The starting design is an antibody Fv directed against carboxymuconolactone decarboxylase.

Target sequence: MTDGPREQEKSGPQAEGPSARQQIFGAQEERILDRLAALDPDLMAYVRDFAYDTVYERPGLDLRTKELIASALLVSLGSPAELRTHLRGALRAGASEQEVREALLLCVPYLGFPRVVAAFAQLQALLEVRQPQEKQDKTPTREG

Starting design: VH: QITLKESGPTLVKPTQTLTLTCTVSGFSLRIFSVHWIRQPPGKALEWLGVIQPRGKTYYNAAFMSRLTITKDNSKNQVVLTMNNMDPVDTATYYCAREGWSGFDLAYWGQGTLVTVSS VL: DIQMTQSPSSLSASVGDRVTITCKASQDIFDFLAWYQQKPGKAPKLLIYDASLRATGVPDRFSGSGYGTDFTFTISSLQPEDIATYFCQQHDDDIYTFGQGTKLEIK

Predicted structure:
């Protein structure tokens, strides 16, 4: 395997760089769009063309920042599946775990503790890793 | 009710071509991918390939040269064709559909054992 | 292709024991990993998808965790009916791959 540089970037600002959709969804992009089209082809087109290819492609904020904002907004909507998708998208776009945690913590004064606790549960499920990391004896809370 | 059922010959001679049909019900092949997986007796599951709603196919590189997956949306059938069968290809063959909310393999056929022997 | 390395290849445990099976991916697959149970003579059955989400009807004693390359499947209190072979499988790529399986026996 050659170790040459990636050939995805070309001249100018983003002439051939990966789209926001590609960065958020990765290899699953086509399958996700096909699933949306099965629900309704116009819904799929609006999601593809407007949400991602228009709004997410605006140059004023980078993708990491957009995904952090989207995640915070989704805390308020109470849709765990959509929240998990965009928490994952934030990480794919280069947000650190700490940056995601900070975005969720910022939601507390506006949205209250119950919604933010639920959001952290989604983040924890997404990030839980069982590695031989020494002395990470943080047993998950058993709020029972 | 979502079902998948594999059908075809249970005995094939070496060098022959295997053709298996997956007949589906309760969902549209225009919407969902169908995968083929096999399992030699007592061994691990081996993913063979997939046909996606628009007809695009992906194959396991180890079988790509002799494997073809096709479908007929109106007949609810997905067809696996594998050329040049060998005794090591003896296995139970399954077809499977992805889950509604994910791309895990949520629905499986019962499988059909194909024996390759002289 | 993304390689999935599952361990152990076999495991014996007593009823009531906590059982842990691991799966490692050769590259980052995020949380796009499923766990299947296969009883002798039967097709595989999905237990866990997206690394940690239980499929409909799957008992609470089954759980999964992990992100990136390292994944864990746990049975919190082994029951007699849990005798089976367990497989992990990545669904991040269009080309799917399975782990080699873990045979679980009751001792």

All structures and outcomes here are inferred from structure prediction rather than measured. Numbering is sequential along each chain; binder residues are marked VH or VL, and unmarked residues are the target's.

The Fv sits on arginine-rich helices. VH F103 rests against Q28, R31, I32 and R35, while VH E98 forms a salt bridge with R35. The third VL loop gathers around R31, and the first meets R84, R88 and R92. Each candidate is built from and compared with the reference, the best design so far.

## Candidate 1

Does VL F32->E + VL H91->T + VL D92->E tend to improve or spoil binding?

Result: It tends to spoil predicted binding. In the reference, VL F32 lies against Q28, R88 and R92, and VL D92 pairs with R92. Losing the aromatic face may be costly, but the candidate cannot be placed reliably enough to tell.

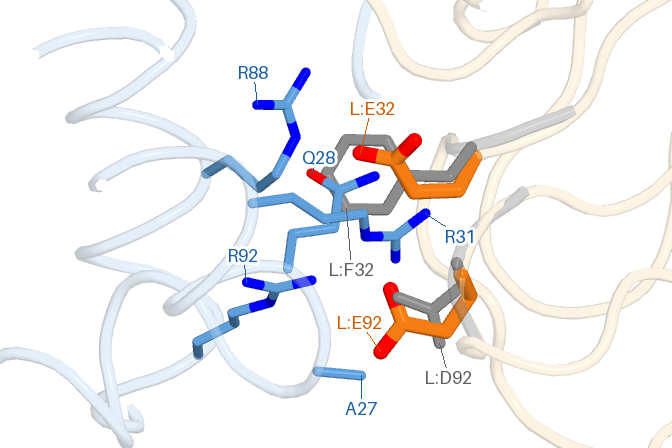
VL F32->E + VL D92->E overlaid on the reference pose near Q28, R88 and R92, with old side chains gray, new ones orange and target residues blue. In every panel, a dashed line is a polar contact in that particular model; the text counts only contacts that most of the models share.

## Candidate 2

Does VH Q52->L + VL F30->D give the target a stronger partner than the reference?

Result: Yes, a stronger predicted partner, and both substitutions are kept. VH Q52 only grazes R31, whereas leucine packs against R31 and D34. At VL 30, aspartate turns packing on R92 into a salt bridge and also touches R88. Either gain could outweigh the contacts lost nearby, including the VH R54 salt bridge to D34.

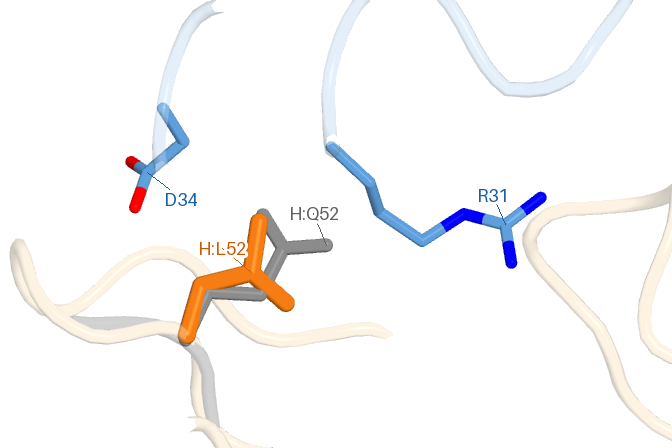
VH Q52->L beside R31 and D34, with the two binders superimposed.

## Candidate 3

Which direction does binding move with VH P53->K + VH R54->N + VL D92->Q?

Result: Sharply downward in the prediction, with no trustworthy pose. VH P53 and VH R54 cover A38 in the reference, and VL D92 makes a backbone hydrogen bond with R31. Replacing the rigid proline may reshape its loop, though nothing isolates that effect.

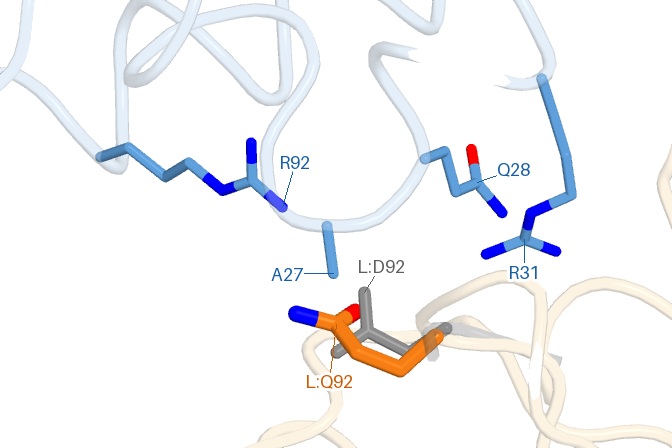
VL D92->Q overlaid on the reference pose near A27, Q28, R31 and R92.

## Candidate 4

Does VH F103->W + VL D30->E + VL D93->Y confer improved recognition of the target?

Result: No, modelled recognition worsens greatly. VH F103 fits among Q28, R31, I32 and R35, where tryptophan may be too bulky. A longer acid at VL 30 might also misalign the R92 salt bridge. With the placement uncertain, both ideas remain conjecture.

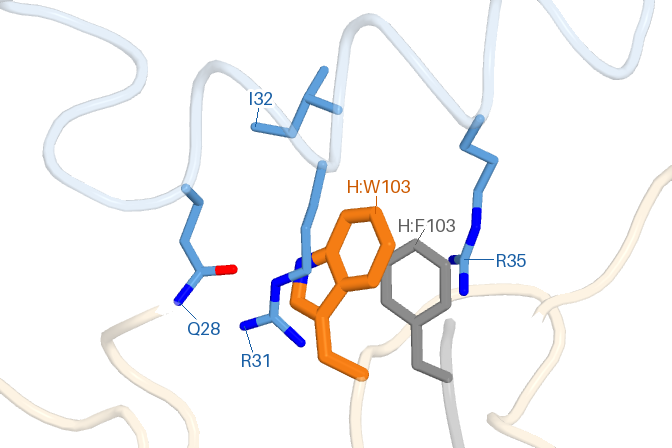
VH F103->W among Q28, R31, I32 and R35.

## Candidate 5

Is VL S52->Y + VL H91->T likely to improve or spoil binding?

Result: It seems to do neither in the prediction, so the reference stays. VL Y52 trades serine's hydrogen bond to the A125 backbone for one to R84, and packs against R84, A125 and V129. VL T91 keeps the backbone bonds with Q28 and R31. The contacts do not explain why the extra packing brings no net gain.

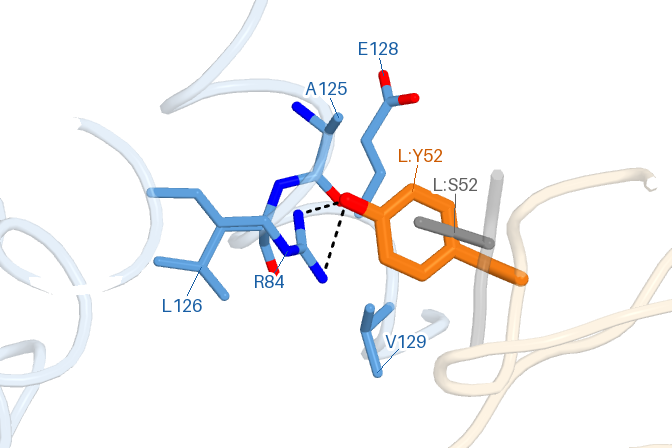
VL S52->Y near R84, A125 and V129.

## Candidate 6

Does the target gain a stronger partner from VL D30->I + VL F32->Y?

Result: No, a far weaker one is predicted, without a dependable pose. Isoleucine cannot reproduce the VL D30 salt bridge to R92, and tyrosine adds a hydroxyl where VL F32 meets Q28 and R88. Either could be responsible.

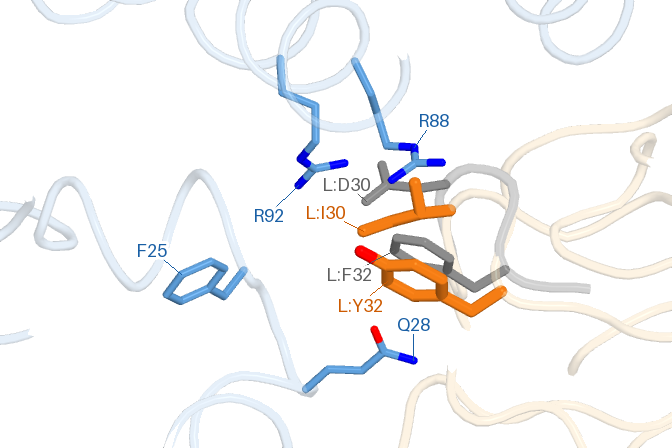
VL D30->I + VL F32->Y near Q28, R88 and R92.

## Candidate 7

Which way does binding move with VL H91->Y + VL D92->Y?

Result: Nowhere; predicted binding stays about flat, and neither substitution is kept. Both positions retain their backbone hydrogen bonds with R31, and VL Y92 adds packing on A27. Bonding through the backbone may explain why these larger side chains are tolerated.

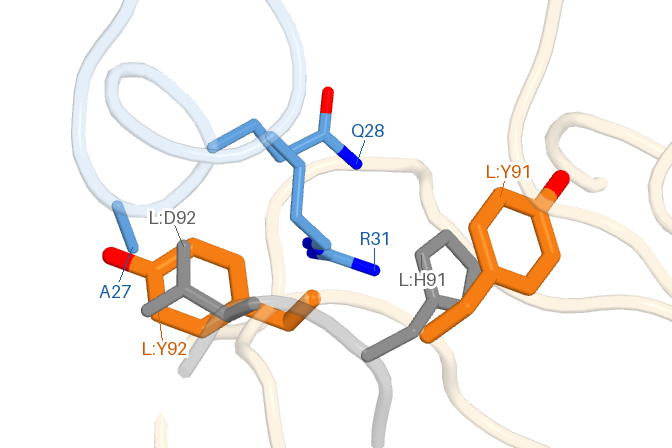
VL H91->Y + VL D92->Y beside A27, Q28 and R31.

## Candidate 8

Does VL D92->Y + VL D94->S improve recognition?

Result: No; computed recognition is essentially unaffected, and the reference stands. VL Y92 again reaches A27. Serine at VL 94 gives up a salt bridge to R31 but removes a negative charge close to E30, so the effects may cancel.

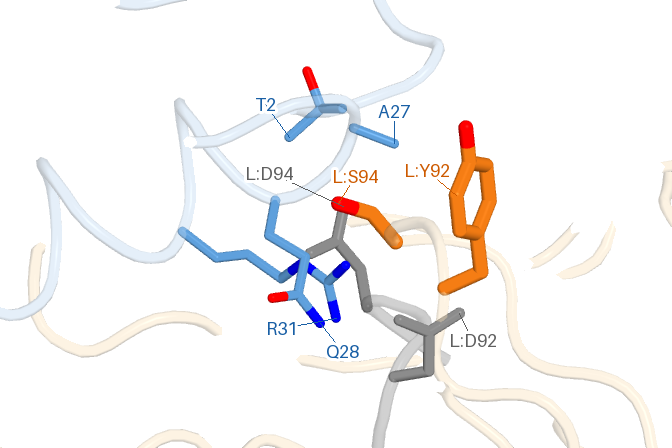
VL D92->Y + VL D94->S near A27, Q28 and R31.

## Candidate 9

Does VH K56->R + VH S101->D + VL D94->Y tend to help or spoil binding?

Result: It is predicted to spoil it badly. The two VH residues make only glancing contacts in the reference, while VL D94 pairs with R31. Candidate 8 tolerates losing that pair, so tyrosine's bulk or the VH substitutions seem likelier causes. No reliable pose settles the matter.

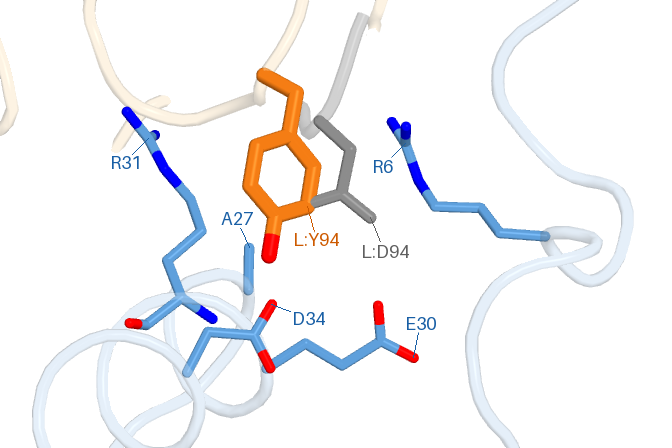
VL D94->Y near E30, R31 and D34.

## Candidate 10

Does VH I31->L + VH S101->N + VL D50->E + VL Y96->V make a stronger partner?

Result: No, a much weaker one is expected, and its position is unresolved. Valine cannot supply the hydrogen bond from VL Y96 to R31, and lengthening VL D50 may disturb its salt bridge to R84. The four effects cannot be separated.

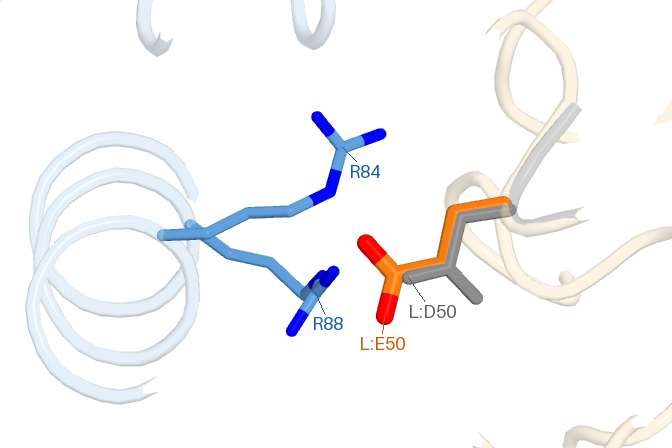
VL D50->E overlaid on the reference pose beside R84 and R88.

## Candidate 11

In which direction does VH G99->A + VL D94->S move binding?

Result: Upward, as modelled, and this becomes the reference. VH A99 makes a backbone hydrogen bond with R35, which glycine only brushes in the previous reference; alanine may steady the loop. VL S94 now hydrogen-bonds to R31 without placing a like charge beside E30. Neither substitution is tested alone.

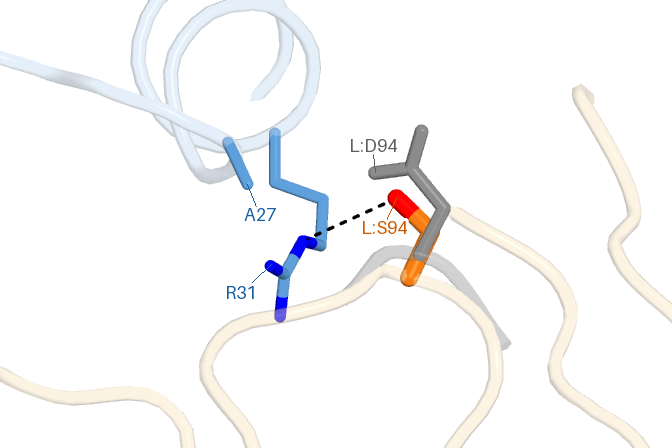
VL D94->S beside A27 and R31.

## Candidate 12

Does VL R54->Q + VL S94->D + VL Y96->E confer better recognition?

Result: No; predicted recognition is about the same, so these are not retained. Both new acids form salt bridges with R31, but VL D94 again sits near E30. Repulsion and the cost of stripping water from charges may offset the attraction. VL Q54 hardly reaches the target.

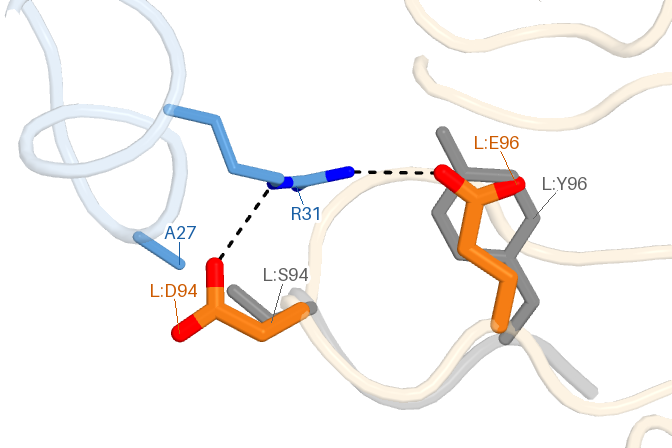
VL S94->D + VL Y96->E near A27 and R31.

## Candidate 13

Would VH I31->L + VH R54->S + VL H91->Y improve or spoil binding?

Result: It tends to improve predicted binding, and all three carry forward. VH L31 covers A38 as well as L39. VH S54 replaces arginine's packing on D34, A37 and A38 with hydrogen bonds to D34, a natural partner for a hydroxyl. VL Y91 keeps the same backbone bonds, which suggests, without proving, that the gain lies in VH.

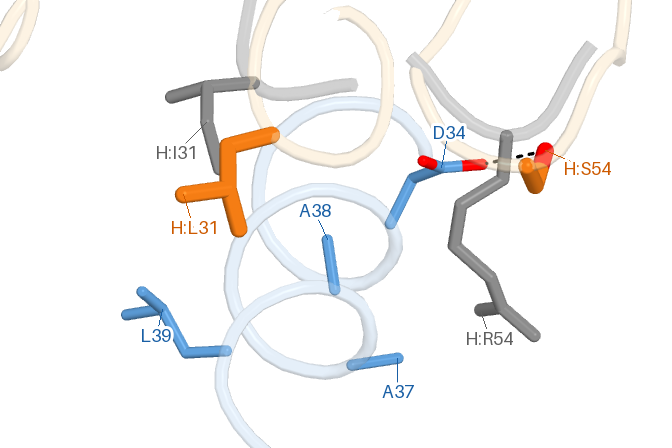
VH I31->L + VH R54->S along D34, A37, A38 and L39.

## Candidate 14

Does VH E98->D + VH W100->D + VH S101->E + VL S52->G offer the target a stronger partner?

Result: Yes, a stronger one by prediction, and it becomes the reference. VH D98 keeps the salt bridge with R35, VH D100 keeps the backbone bond to it, and VH E101 settles against A81. The pose shifts, bringing VL A51 against V129 and VL G66 into a backbone hydrogen bond with it. A more acidic loop may suit R35, and glycine may permit the shift, but their shares are unknown.

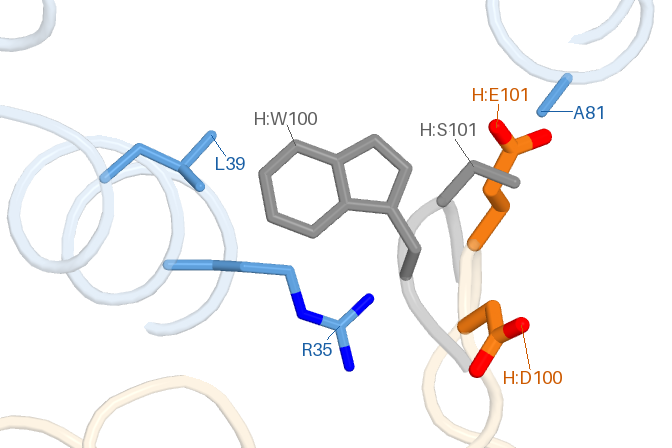
VH W100->D + VH S101->E near R35, L39 and A81.

## What the target favors

Candidate 14 is the best design overall, with predicted binding far better than the start. It carries VH I31->L + Q52->L + R54->S + E98->D + G99->A + W100->D + S101->E, and VL F30->D + S52->G + H91->Y + D94->S.

Final design: VH: QITLKESGPTLVKPTQTLTLTCTVSGFSLRLFSVHWIRQPPGKALEWLGVILPSGKTYYNAAFMSRLTITKDNSKNQVVLTMNNMDPVDTATYYCARDADEGFDLAYWGQGTLVTVSS VL: DIQMTQSPSSLSASVGDRVTITCKASQDIDDFLAWYQQKPGKAPKLLIYDAGLRATGVPDRFSGSGYGTDFTFTISSLQPEDIATYFCQQYDDSIYTFGQGTKLEIK

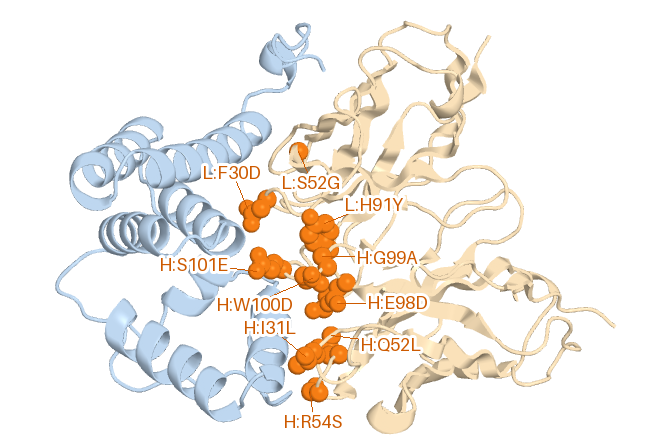
The final complex, with the target pale blue, the binder pale orange and side chains that differ from the start as orange spheres.

The predictions favor acids facing the target's arginines: VH 98 at R35, VL 30 at R92, VL 31 at R84 and R88, and VL 50 at R84. Phenylalanines at VH 103 and VL 32 supply packing around Q28, supported by leucines at VH 31 and VH 52 along the same helix. Small hydroxyl side chains suit VH 54, beside D34, and VL 94, beside R31. Backbone bonds hold R35 at VH 99, VH 100 and VH 102, and R31 at VL 91 and VL 92, where some side-chain variety is tolerated.

Adding acids around R31 or tyrosine packing at VL 52 or VL 92 brings no clear predicted benefit. The predictions also caution against replacing either phenylalanine, altering VL D30 or VL D50, or removing VH P53, although each of these warnings comes from substitutions made in combination.